Researcher: The target is a TRAM domain-containing protein, or possibly one domain of it, and the binder is a nanobody, numbered sequentially along its chain.

Target sequence: MSDPIEESIALTLTESVGEEITVVAMKSRKQSSLPYSRLPSGKIVLFEERDPFSYRIKPGDVVDCVIKIVKPSYIIVKPIRIRRR

Starting nanobody: QVQLQESGGGLVQPGGSLRLSCAASGDVDLILRVGWYRQSPGKQRELVATIYVSGSTEHVYSVKGRFTISRENAKNAWYLQMNSLKPEDTGVYYCHALDIFREESWGQGTQVTVSS

The predicted pose of the binder on its target:
Amino acid sequence: MSDPIEESIALTLTESVGEEITVVAMKSRKQSSLPYSRLPSGKIVLFEERDPFSYRIKPGDVVDCVIKIVKPSYIIVKPIRIRRR
Amino acid sequence: QVQLQESGGGLVQPGGSLRLSCAASGDVDLILRVGWYRQSPGKQRELVATIYVSGSTEHVYSVKGRFTISRENAKNAWYLQMNSLKPEDTGVYYCHALDIFREESWGQGTQVTVSS
């Protein structure tokens, strides 16, 4: 189990392009869809579709990411490290 | 939900050009990417080009250098510029959108016919 205080602080402090965040991959309701995640704000986190590394993520993975795009309802991140739990 | 409407199809001679348009309405702020697909008689619908919310584009090999997908800034519209058209480009062209919930939307299609 990751450090909930450190992970929580990272999730609440930034939504800026270029910032590194850590998220937990969640299973999409649609079968065969890529996993996603959520920020504490409820904002959806999407892994960059064009990055082949995104296709290695499985639900439950802890993923270190760089924020690439910030929109009102979602962000797109580039995964840089996958840590299995 | 997103609604899509294509326009701009028609009859054109080989070597000619057409510009297809796709107008979106509804929950357009949730769109993650837009693509153009085509379906020739007797074949399955195939991807032609994709534009991502980042602005990045991809084109299949058979149309690379001849077709260009683009997005109209400040409007919910996308285009497919088709140059150097060939008879094998004949088919029904569909606009496709994927939203952040992985819900797909399709237009009704616009016919492109390339013939002498």
């Amino acid at each position: 189990m990751s450090d909930p205080i450190e992970e929580s602080i990272a999730l609440t402090l930034t939504e800026s392009v270029g910032e590194e965040i850590t998220v937990v991959a969640m299973k999409s309701r649609k079968q065969s869809s890529l996993p996603y995640s959520r920020l504490p704000s409820g904002k959806i986190v999407l892994f960059e579709e064009r990055d082949p590394f995104s296709y290695r993520i499985k639900p439950g993975d802890v993923v270190d990411c760089v924020i690439k795009i910030v929109k009102p309802s979602y962000i797109i991140v580039k995964p840089i490290r996958i840590r299995r739990r | 939900q997103v609604q899509l409407q294509e326009s701009g199809g028609g009859l054109v001679q080989p070597g000619g050009s057409l510009r297809l348009s796709c107008a979106a309405s509804g929950d357009v702020d949730l769109i993650l990417r837009v693509g153009w697909y085509r379906q020739s008689p007797g074949k399955q619908r195939e991807l032609v080009a994709t534009i991502y919310v980042s602005g990045s584009t991809e084109h299949v090999y058979s149309v690379k250098g001849r077709f260009t997908i683009s997005r109209e800034n400040a409007k919910n519209a996308w285009y497919l510029q088709m140059n150097s058209l060939k008879p094998e480009d004949t088919g029904v062209y569909y606009c496709h959108a994927l939203d952040i919930f992985r819900e797909e939307s399709w237009g009704q299609g616009t016919q492109v016919t390339v013939s002498s």

What is the site like?

Modeller: The target's strands present Ile44, Leu46, Ile69, Lys71, Tyr74 and Ile76, a largely hydrophobic set. Its loops add charged Lys30, Glu49 and Arg50, along with Ser32, Ser33, Leu34 and Ser73. All structures and binding outcomes here are computed predictions, not measurements.

Researcher: Each trial alters the reference, meaning the best nanobody so far. The first makes two CDR2 substitutions, valine 53 to tyrosine and threonine 57 to glutamate. Val53 grazes target Ile69, Lys71, Tyr74 and Ile76, while Thr57 grazes target Arg50. What happens?

Modeller: Predicted affinity falls, and no reliable binding arrangement emerges. Tyrosine may be too bulky there, but either substitution could be responsible.

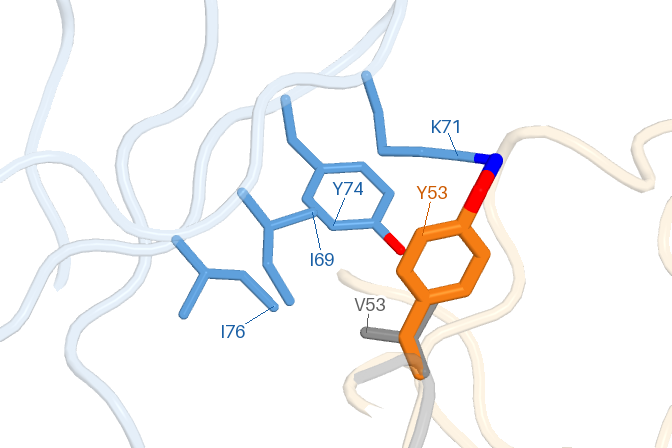
Valine 53 to tyrosine beside target Ile69, Lys71, Tyr74 and Ile76, with the old side chain gray, the new one orange and target residues blue. Throughout, dashed lines are the polar contacts of just the one model drawn; the description keeps to bonds found in a majority of the models.

Researcher: Next come tyrosine 52 to lysine and, in CDR3, arginine 102 to phenylalanine. Tyr52 rests against target Arg50. Arg102 forms a salt bridge with target Glu49 and a backbone hydrogen bond with target Lys30.

Modeller: This is expected to be a much weaker binder. Its placement is uncertain, though lysine plausibly brings an unwelcome positive charge toward Arg50.

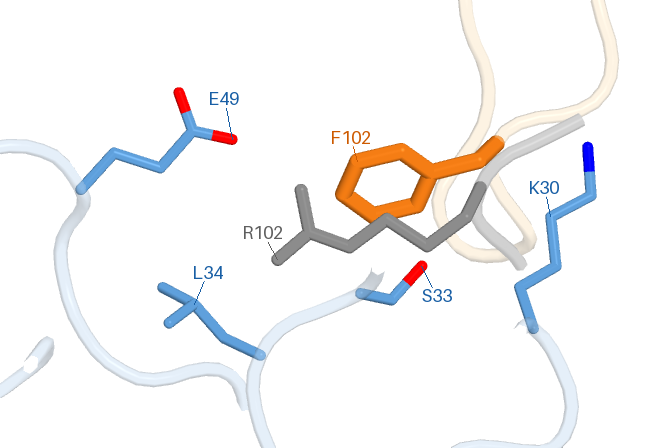
Arginine 102 to phenylalanine, with target Lys30, Ser33, Leu34 and Glu49.

Researcher: In CDR1, what about isoleucine 31 to leucine with arginine 33 to phenylalanine? Ile31 brushes target Tyr74, and Arg33 has a salt bridge to target Glu49.

Modeller: Predicted affinity falls sharply, with no dependable model of the complex. Phenylalanine cannot pair with a carboxylate, which may matter more than the conservative leucine substitution.

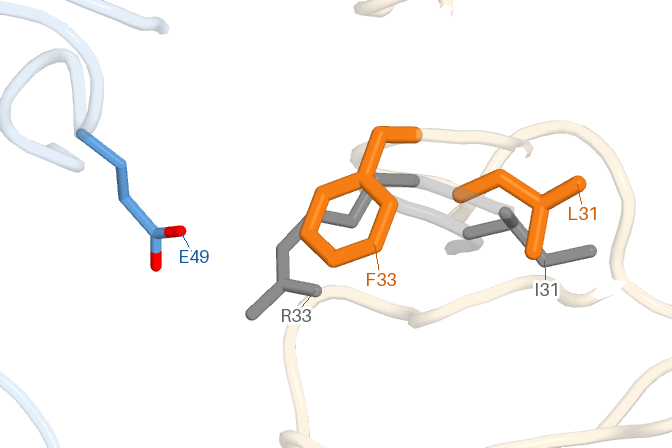
Isoleucine 31 to leucine and arginine 33 to phenylalanine, with target Glu49.

Researcher: And phenylalanine 101 to tryptophan with arginine 102 to glycine? Phe101 lies against target Ile44, while Arg102 bonds with target Lys30 and Glu49.

Modeller: Predicted affinity is about unchanged, so the reference stays. Trp101 still covers Ile44, and Gly102 only skims target Lys30 and Ser33. Arg102's salt bridge appears dispensable, unless the larger ring is compensating.

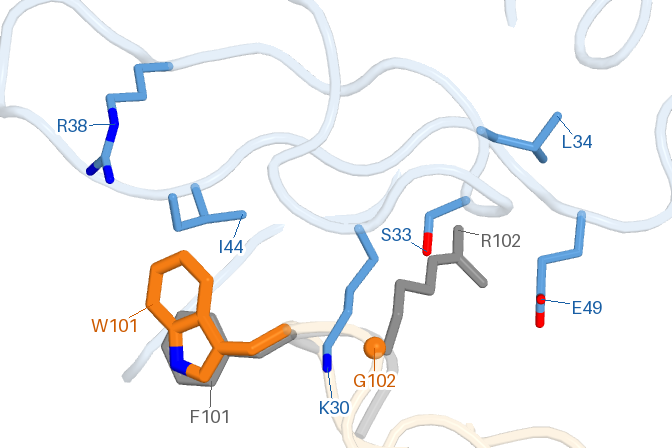
Phenylalanine 101 to tryptophan and arginine 102 to glycine, with target Lys30, Ile44 and Glu49.

Researcher: Now take arginine 33 to leucine and tyrosine 52 to phenylalanine, at the residues that meet target Glu49 and Arg50, respectively.

Modeller: The pair is predicted to impair binding, and the nanobody finds no convincing position. Losing the salt bridge is a likely cause, though the missing tyrosine hydroxyl may contribute.

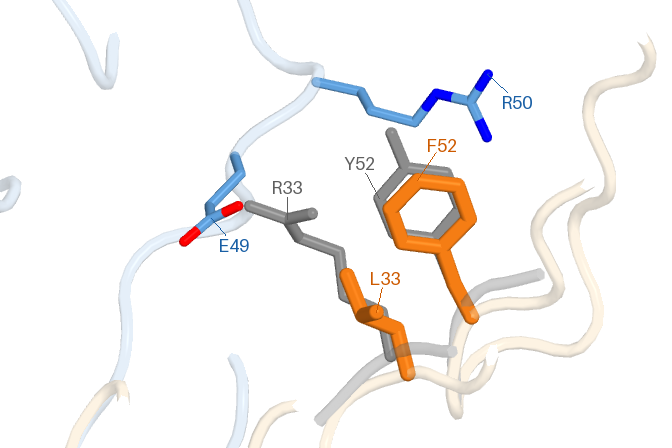
Tyrosine 52 to phenylalanine and arginine 33 to leucine, with target Glu49 and Arg50.

Researcher: How about tyrosine 52 to arginine with serine 56 to aspartate? Both original residues press against target Arg50, and Ser56 also hydrogen-bonds to it.

Modeller: Predicted binding holds roughly level, and neither substitution is kept. Arg52 lies against Arg50, bringing like charges together, while Asp56 forms a salt bridge with that same target residue. Attraction may offset repulsion.

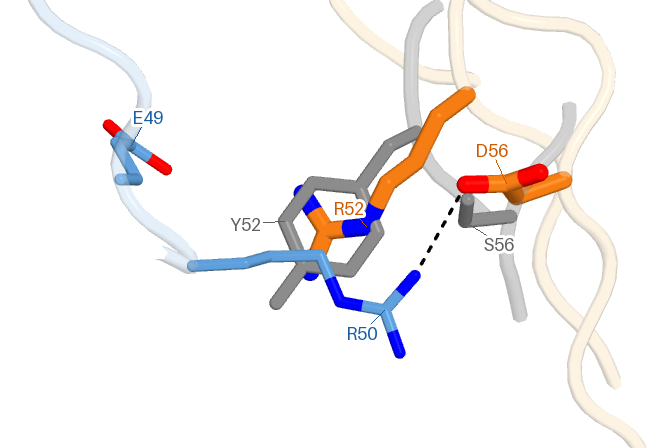
Tyrosine 52 to arginine and serine 56 to aspartate, with target Glu49 and Arg50.

Researcher: Another trial combines leucine 32 to serine with valine 53 to glycine. Leu32 sits against target Leu46, and Val53 lightly meets the target's strands around Ile69 and Ile76.

Modeller: The result is expected to be a weaker binder, with no well-defined complex. Both substitutions remove hydrocarbon facing a greasy surface, so probably less of that surface is shielded from water.

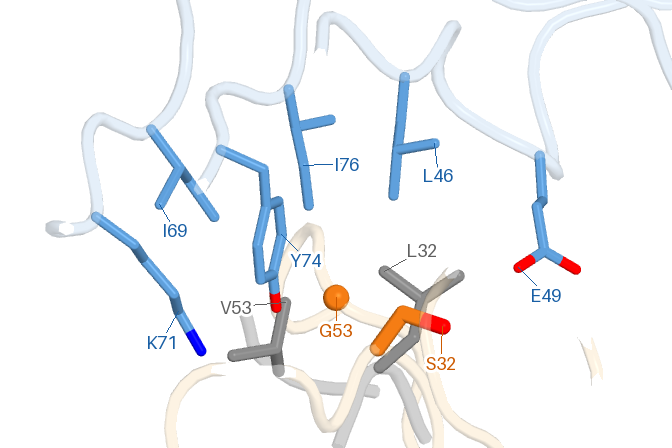
Leucine 32 to serine and valine 53 to glycine, with target Leu46, Ile69, Tyr74 and Ile76.

Researcher: What does arginine 102 to tryptophan do alone? The arginine has its bonds to target Lys30 and Glu49.

Modeller: Predicted affinity rises, and this becomes the reference. Trp102 settles against target Lys30, Ser33 and Leu34. Its broad ring seems to bury enough loop surface to outweigh the salt bridge, without placing a positive charge near Lys30. The earlier phenylalanine here came with Lys52, which may have masked any benefit.

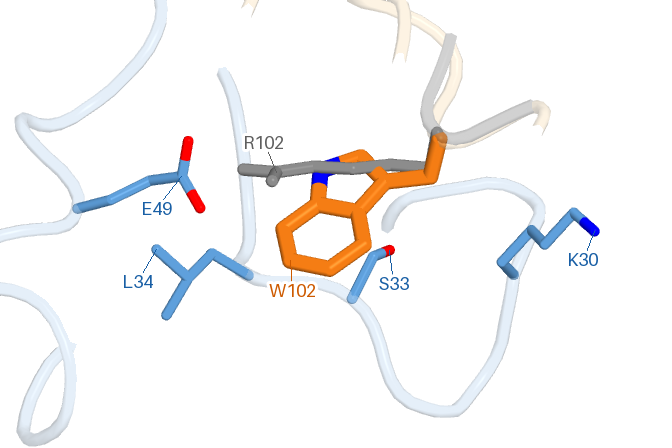
Arginine 102 to tryptophan, with target Lys30, Ser33, Leu34 and Glu49.

Researcher: With Trp102 in place, consider leucine 32 to glutamate and serine 56 to asparagine. Leu32 contacts target Leu46, and Ser56 hydrogen-bonds to target Arg50.

Modeller: They are predicted to impair binding severely, leaving no trustworthy arrangement. Glutamate would put a charge against hydrophobic Leu46 and near the target's acidic Glu49. That seems costly, although asparagine's share is unknown.

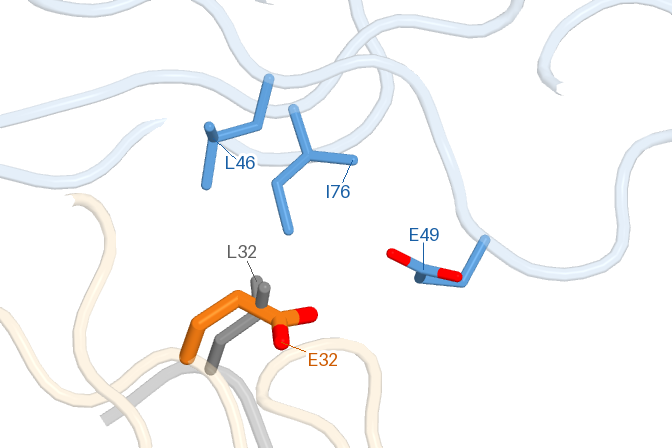
Leucine 32 to glutamate, with target Leu46, Glu49 and Ile76.

Researcher: What of leucine 30 to isoleucine with arginine 33 to histidine? Leu30 just reaches target Ser73, while Arg33 lies along target Glu49 and pairs with its charge.

Modeller: Predicted affinity falls. Ile30 brushes target Ser73 and Tyr74, and binder Trp102 gains a hydrogen bond to target Ser33, but His33 hardly reaches Glu49. Histidine is shorter and mostly uncharged, so the lost salt bridge is the likelier cause.

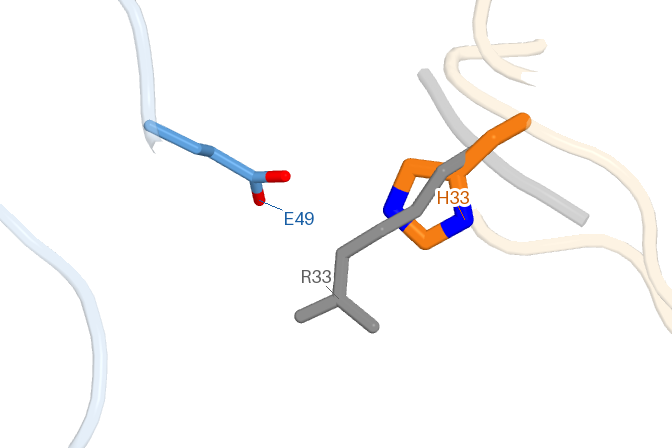
Arginine 33 to histidine, with target Glu49.

Researcher: Suppose the only substitution is leucine 32 to valine, at the contact with target Leu46.

Modeller: That is expected to give a weaker binder. Val32 meets target Tyr74 instead, and binder Phe101 loses target Ile44. Binder Trp102 gains a hydrogen bond to target Ser33, but the nanobody's Arg71 approaches the target's like-charged Lys71. Leucine's reach apparently helps seat the whole interface.

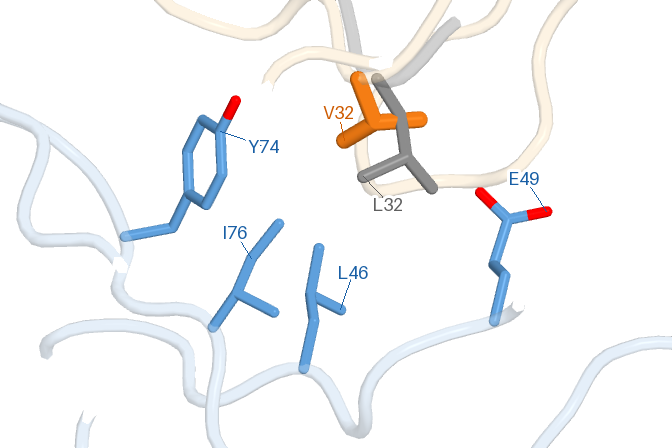
Leucine 32 to valine, with target Leu46, Glu49, Tyr74 and Ile76.

Researcher: And isoleucine 100 to leucine? Ile100 nestles against target Leu46 and Tyr74.

Modeller: This substitution is predicted to impair binding. Leu100 keeps Tyr74 but loses Leu46. Binder Val53 gains target Ile76, yet Phe101 leaves target Ile44 and Ser56 loses its hydrogen bond to target Arg50. The two side chains are isomers, so the position of the branch probably governs the fit.

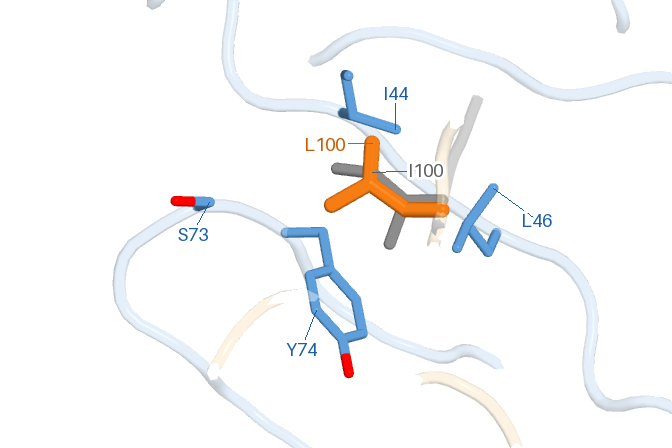
Isoleucine 100 to leucine, with target Ile44, Leu46, Ser73 and Tyr74.

Researcher: Tyrosine 52 to arginine now appears by itself, replacing the ring that rests on target Arg50.

Modeller: Predicted affinity drops steeply, and the complex is no longer modelled with confidence. Repulsion from Arg50 is the natural inference. It suggests that Asp56 compensated in the earlier pairing, although that design also lacked Trp102.

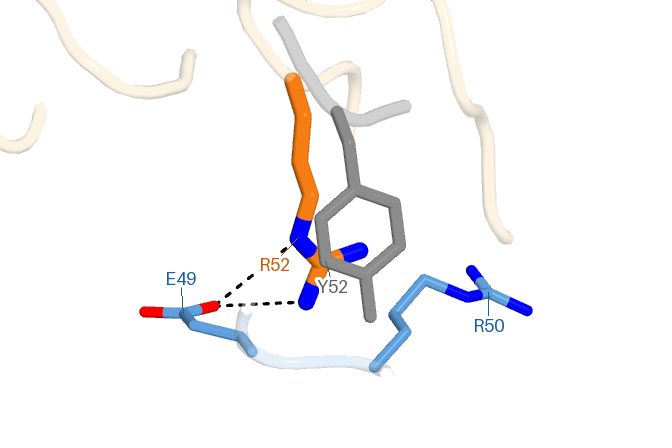
Tyrosine 52 to arginine, with target Glu49 and Arg50.

Researcher: What about tyrosine 52 to histidine with valine 53 to tyrosine? Tyr52 contacts target Arg50, and Val53 skims the target's strands.

Modeller: A far weaker binder is expected, with no settled orientation. Histidine offers Arg50 a smaller ring, and tyrosine may crowd the strands. Both trials containing Tyr53 fare poorly, but neither isolates it.

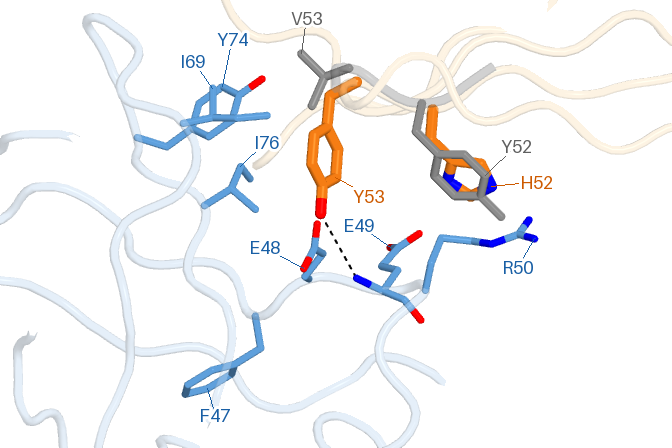
Valine 53 to tyrosine and tyrosine 52 to histidine, with target Glu49, Arg50, Ile69, Tyr74 and Ile76.

Researcher: Then there is isoleucine 31 to tryptophan with tyrosine 52 to tryptophan. In the reference, Ile31's backbone hydrogen-bonds to target Tyr74, and Tyr52 leans on target Arg50.

Modeller: Together they are predicted to impair binding greatly. Either large ring might not fit, but without a credible bound structure there are no contacts to explain the result.

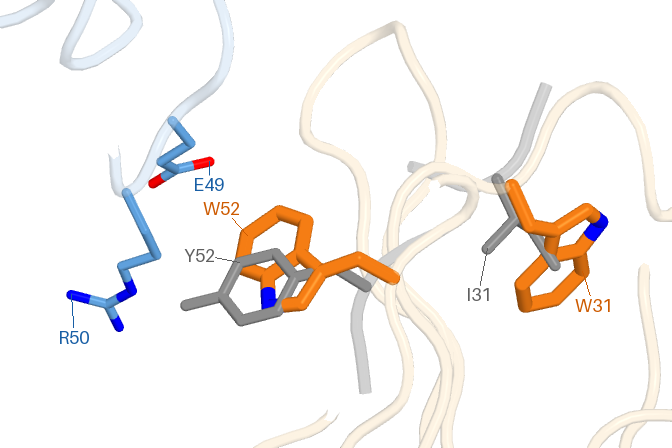
Tyrosine 52 to tryptophan and isoleucine 31 to tryptophan, with target Glu49 and Arg50.

Researcher: How do serine 54 to aspartate and serine 56 to alanine fare? Ser54 grazes target Ile69, while Ser56 lies against target Arg50 and hydrogen-bonds to it.

Modeller: The design is expected to be a stronger binder and becomes the reference. Asp54 forms a salt bridge with Arg50 and rests on Ile69, despite sitting near the target's like-charged Glu48. Ala56 scarcely meets Arg50, and binder Glu58 loses its packing and salt bridge there. Binder Glu103 also gains packing against target Lys30. Asp54 may be the better-placed partner for Arg50, but the two substitutions share the credit.

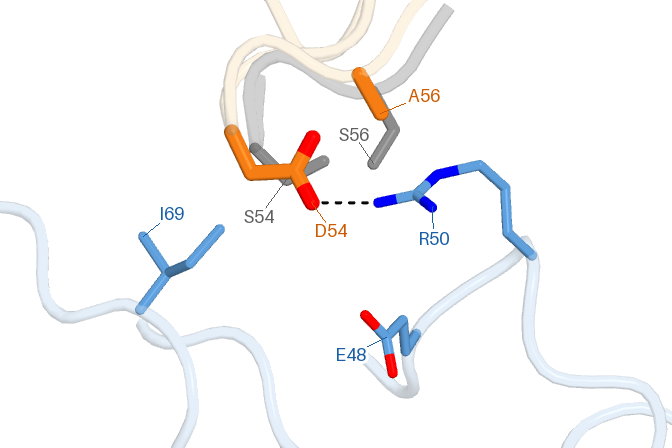
Serine 54 to aspartate and serine 56 to alanine, with target Glu48, Arg50 and Ile69.

Researcher: From there, take glutamate 58 to asparagine and glutamate 103 to aspartate. Glu58 now only brushes target Arg50, and Glu103 lies against target Lys30 in a salt bridge.

Modeller: The pair is predicted to improve binding, so both enter the reference. Asn58 has no lasting target contact, and Asp103 keeps the salt bridge. A shorter acid may have less flexibility to lose on binding, but the contacts do not clearly explain the gain.

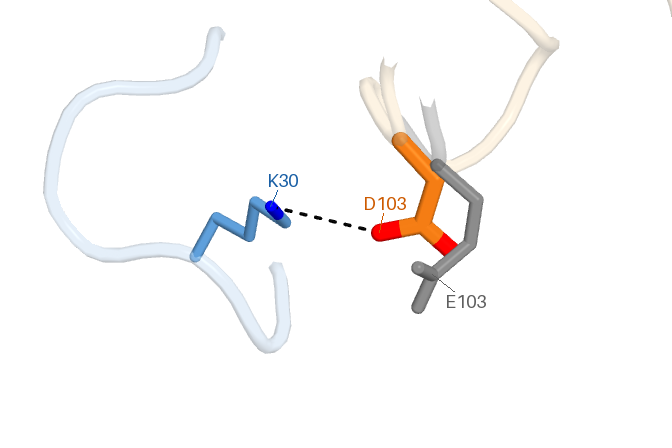
Glutamate 103 to aspartate, with target Lys30.

Researcher: What follows from aspartate 103 to asparagine, at that salt bridge with target Lys30?

Modeller: Predicted affinity falls. Asn103 makes a hydrogen bond to Lys30 in place of the salt bridge. Since the side chains are nearly the same shape, the negative charge itself seems to matter.

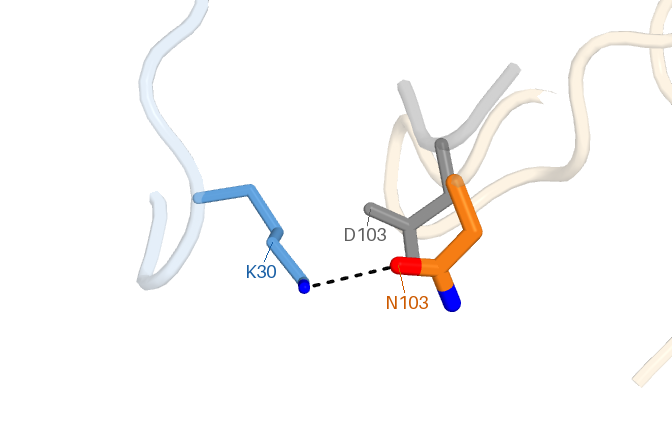
Aspartate 103 to asparagine, with target Lys30.

Researcher: And arginine 33 to lysine with aspartate 54 to threonine? Arg33 pairs with target Glu49, while Asp54 pairs with target Arg50 and touches target Ile69.

Modeller: This is expected to be a much weaker binder, and its position on the target is unresolved. Threonine gives up the charge, while lysine keeps one but lacks arginine's flat, hydrogen-bonding tip. Both salt bridges may suffer.

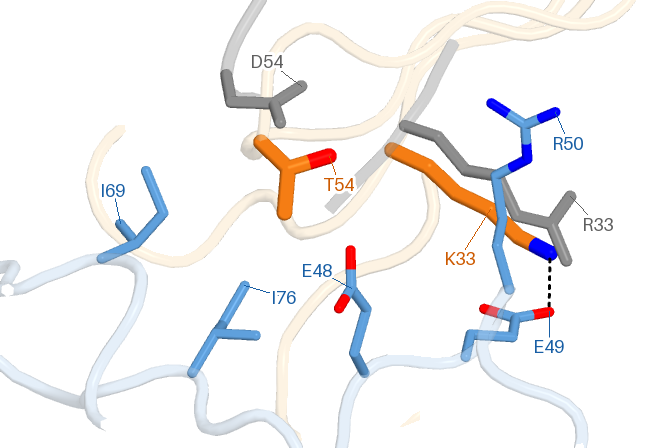
Aspartate 54 to threonine and arginine 33 to lysine, with target Glu48, Glu49, Arg50 and Ile69.

Researcher: Which design is best overall?

Modeller: The one carrying Asp54, Ala56, Asn58, Trp102 and Asp103. It is expected to be a far stronger binder than the start, although its modelled interface is only moderately confident.

Its sequence is: QVQLQESGGGLVQPGGSLRLSCAASGDVDLILRVGWYRQSPGKQRELVATIYVDGATNHVYSVKGRFTISRENAKNAWYLQMNSLKPEDTGVYYCHALDIFWDESWGQGTQVTVSS

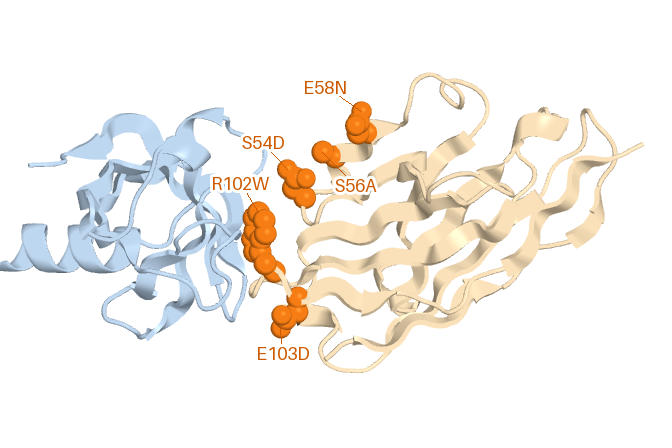
The final complex, with the target pale blue, the binder pale orange and side chains that differ from the start as orange spheres.

Researcher: So what does this target want from a binder?

Modeller: The predictions favor closely fitted hydrophobic side chains flanked by matched charges. Binder Leu32 and Ile100 cover target Leu46 and Tyr74, an aromatic ring at 101 covers target Ile44, and Trp102 lies on target Ser33 and Leu34. Around them, binder Arg33 pairs with target Glu49, an acid at 103 with target Lys30, and Asp54 with target Arg50, which also rests against binder Tyr52.

They disfavor shortening Leu32, reshaping Ile100, neutralizing Asp103 or placing an uncompensated positive charge at 52. Polar residues at 32, tyrosine at 53 and replacements for Arg33 also look unfavorable, though that evidence comes only from paired substitutions.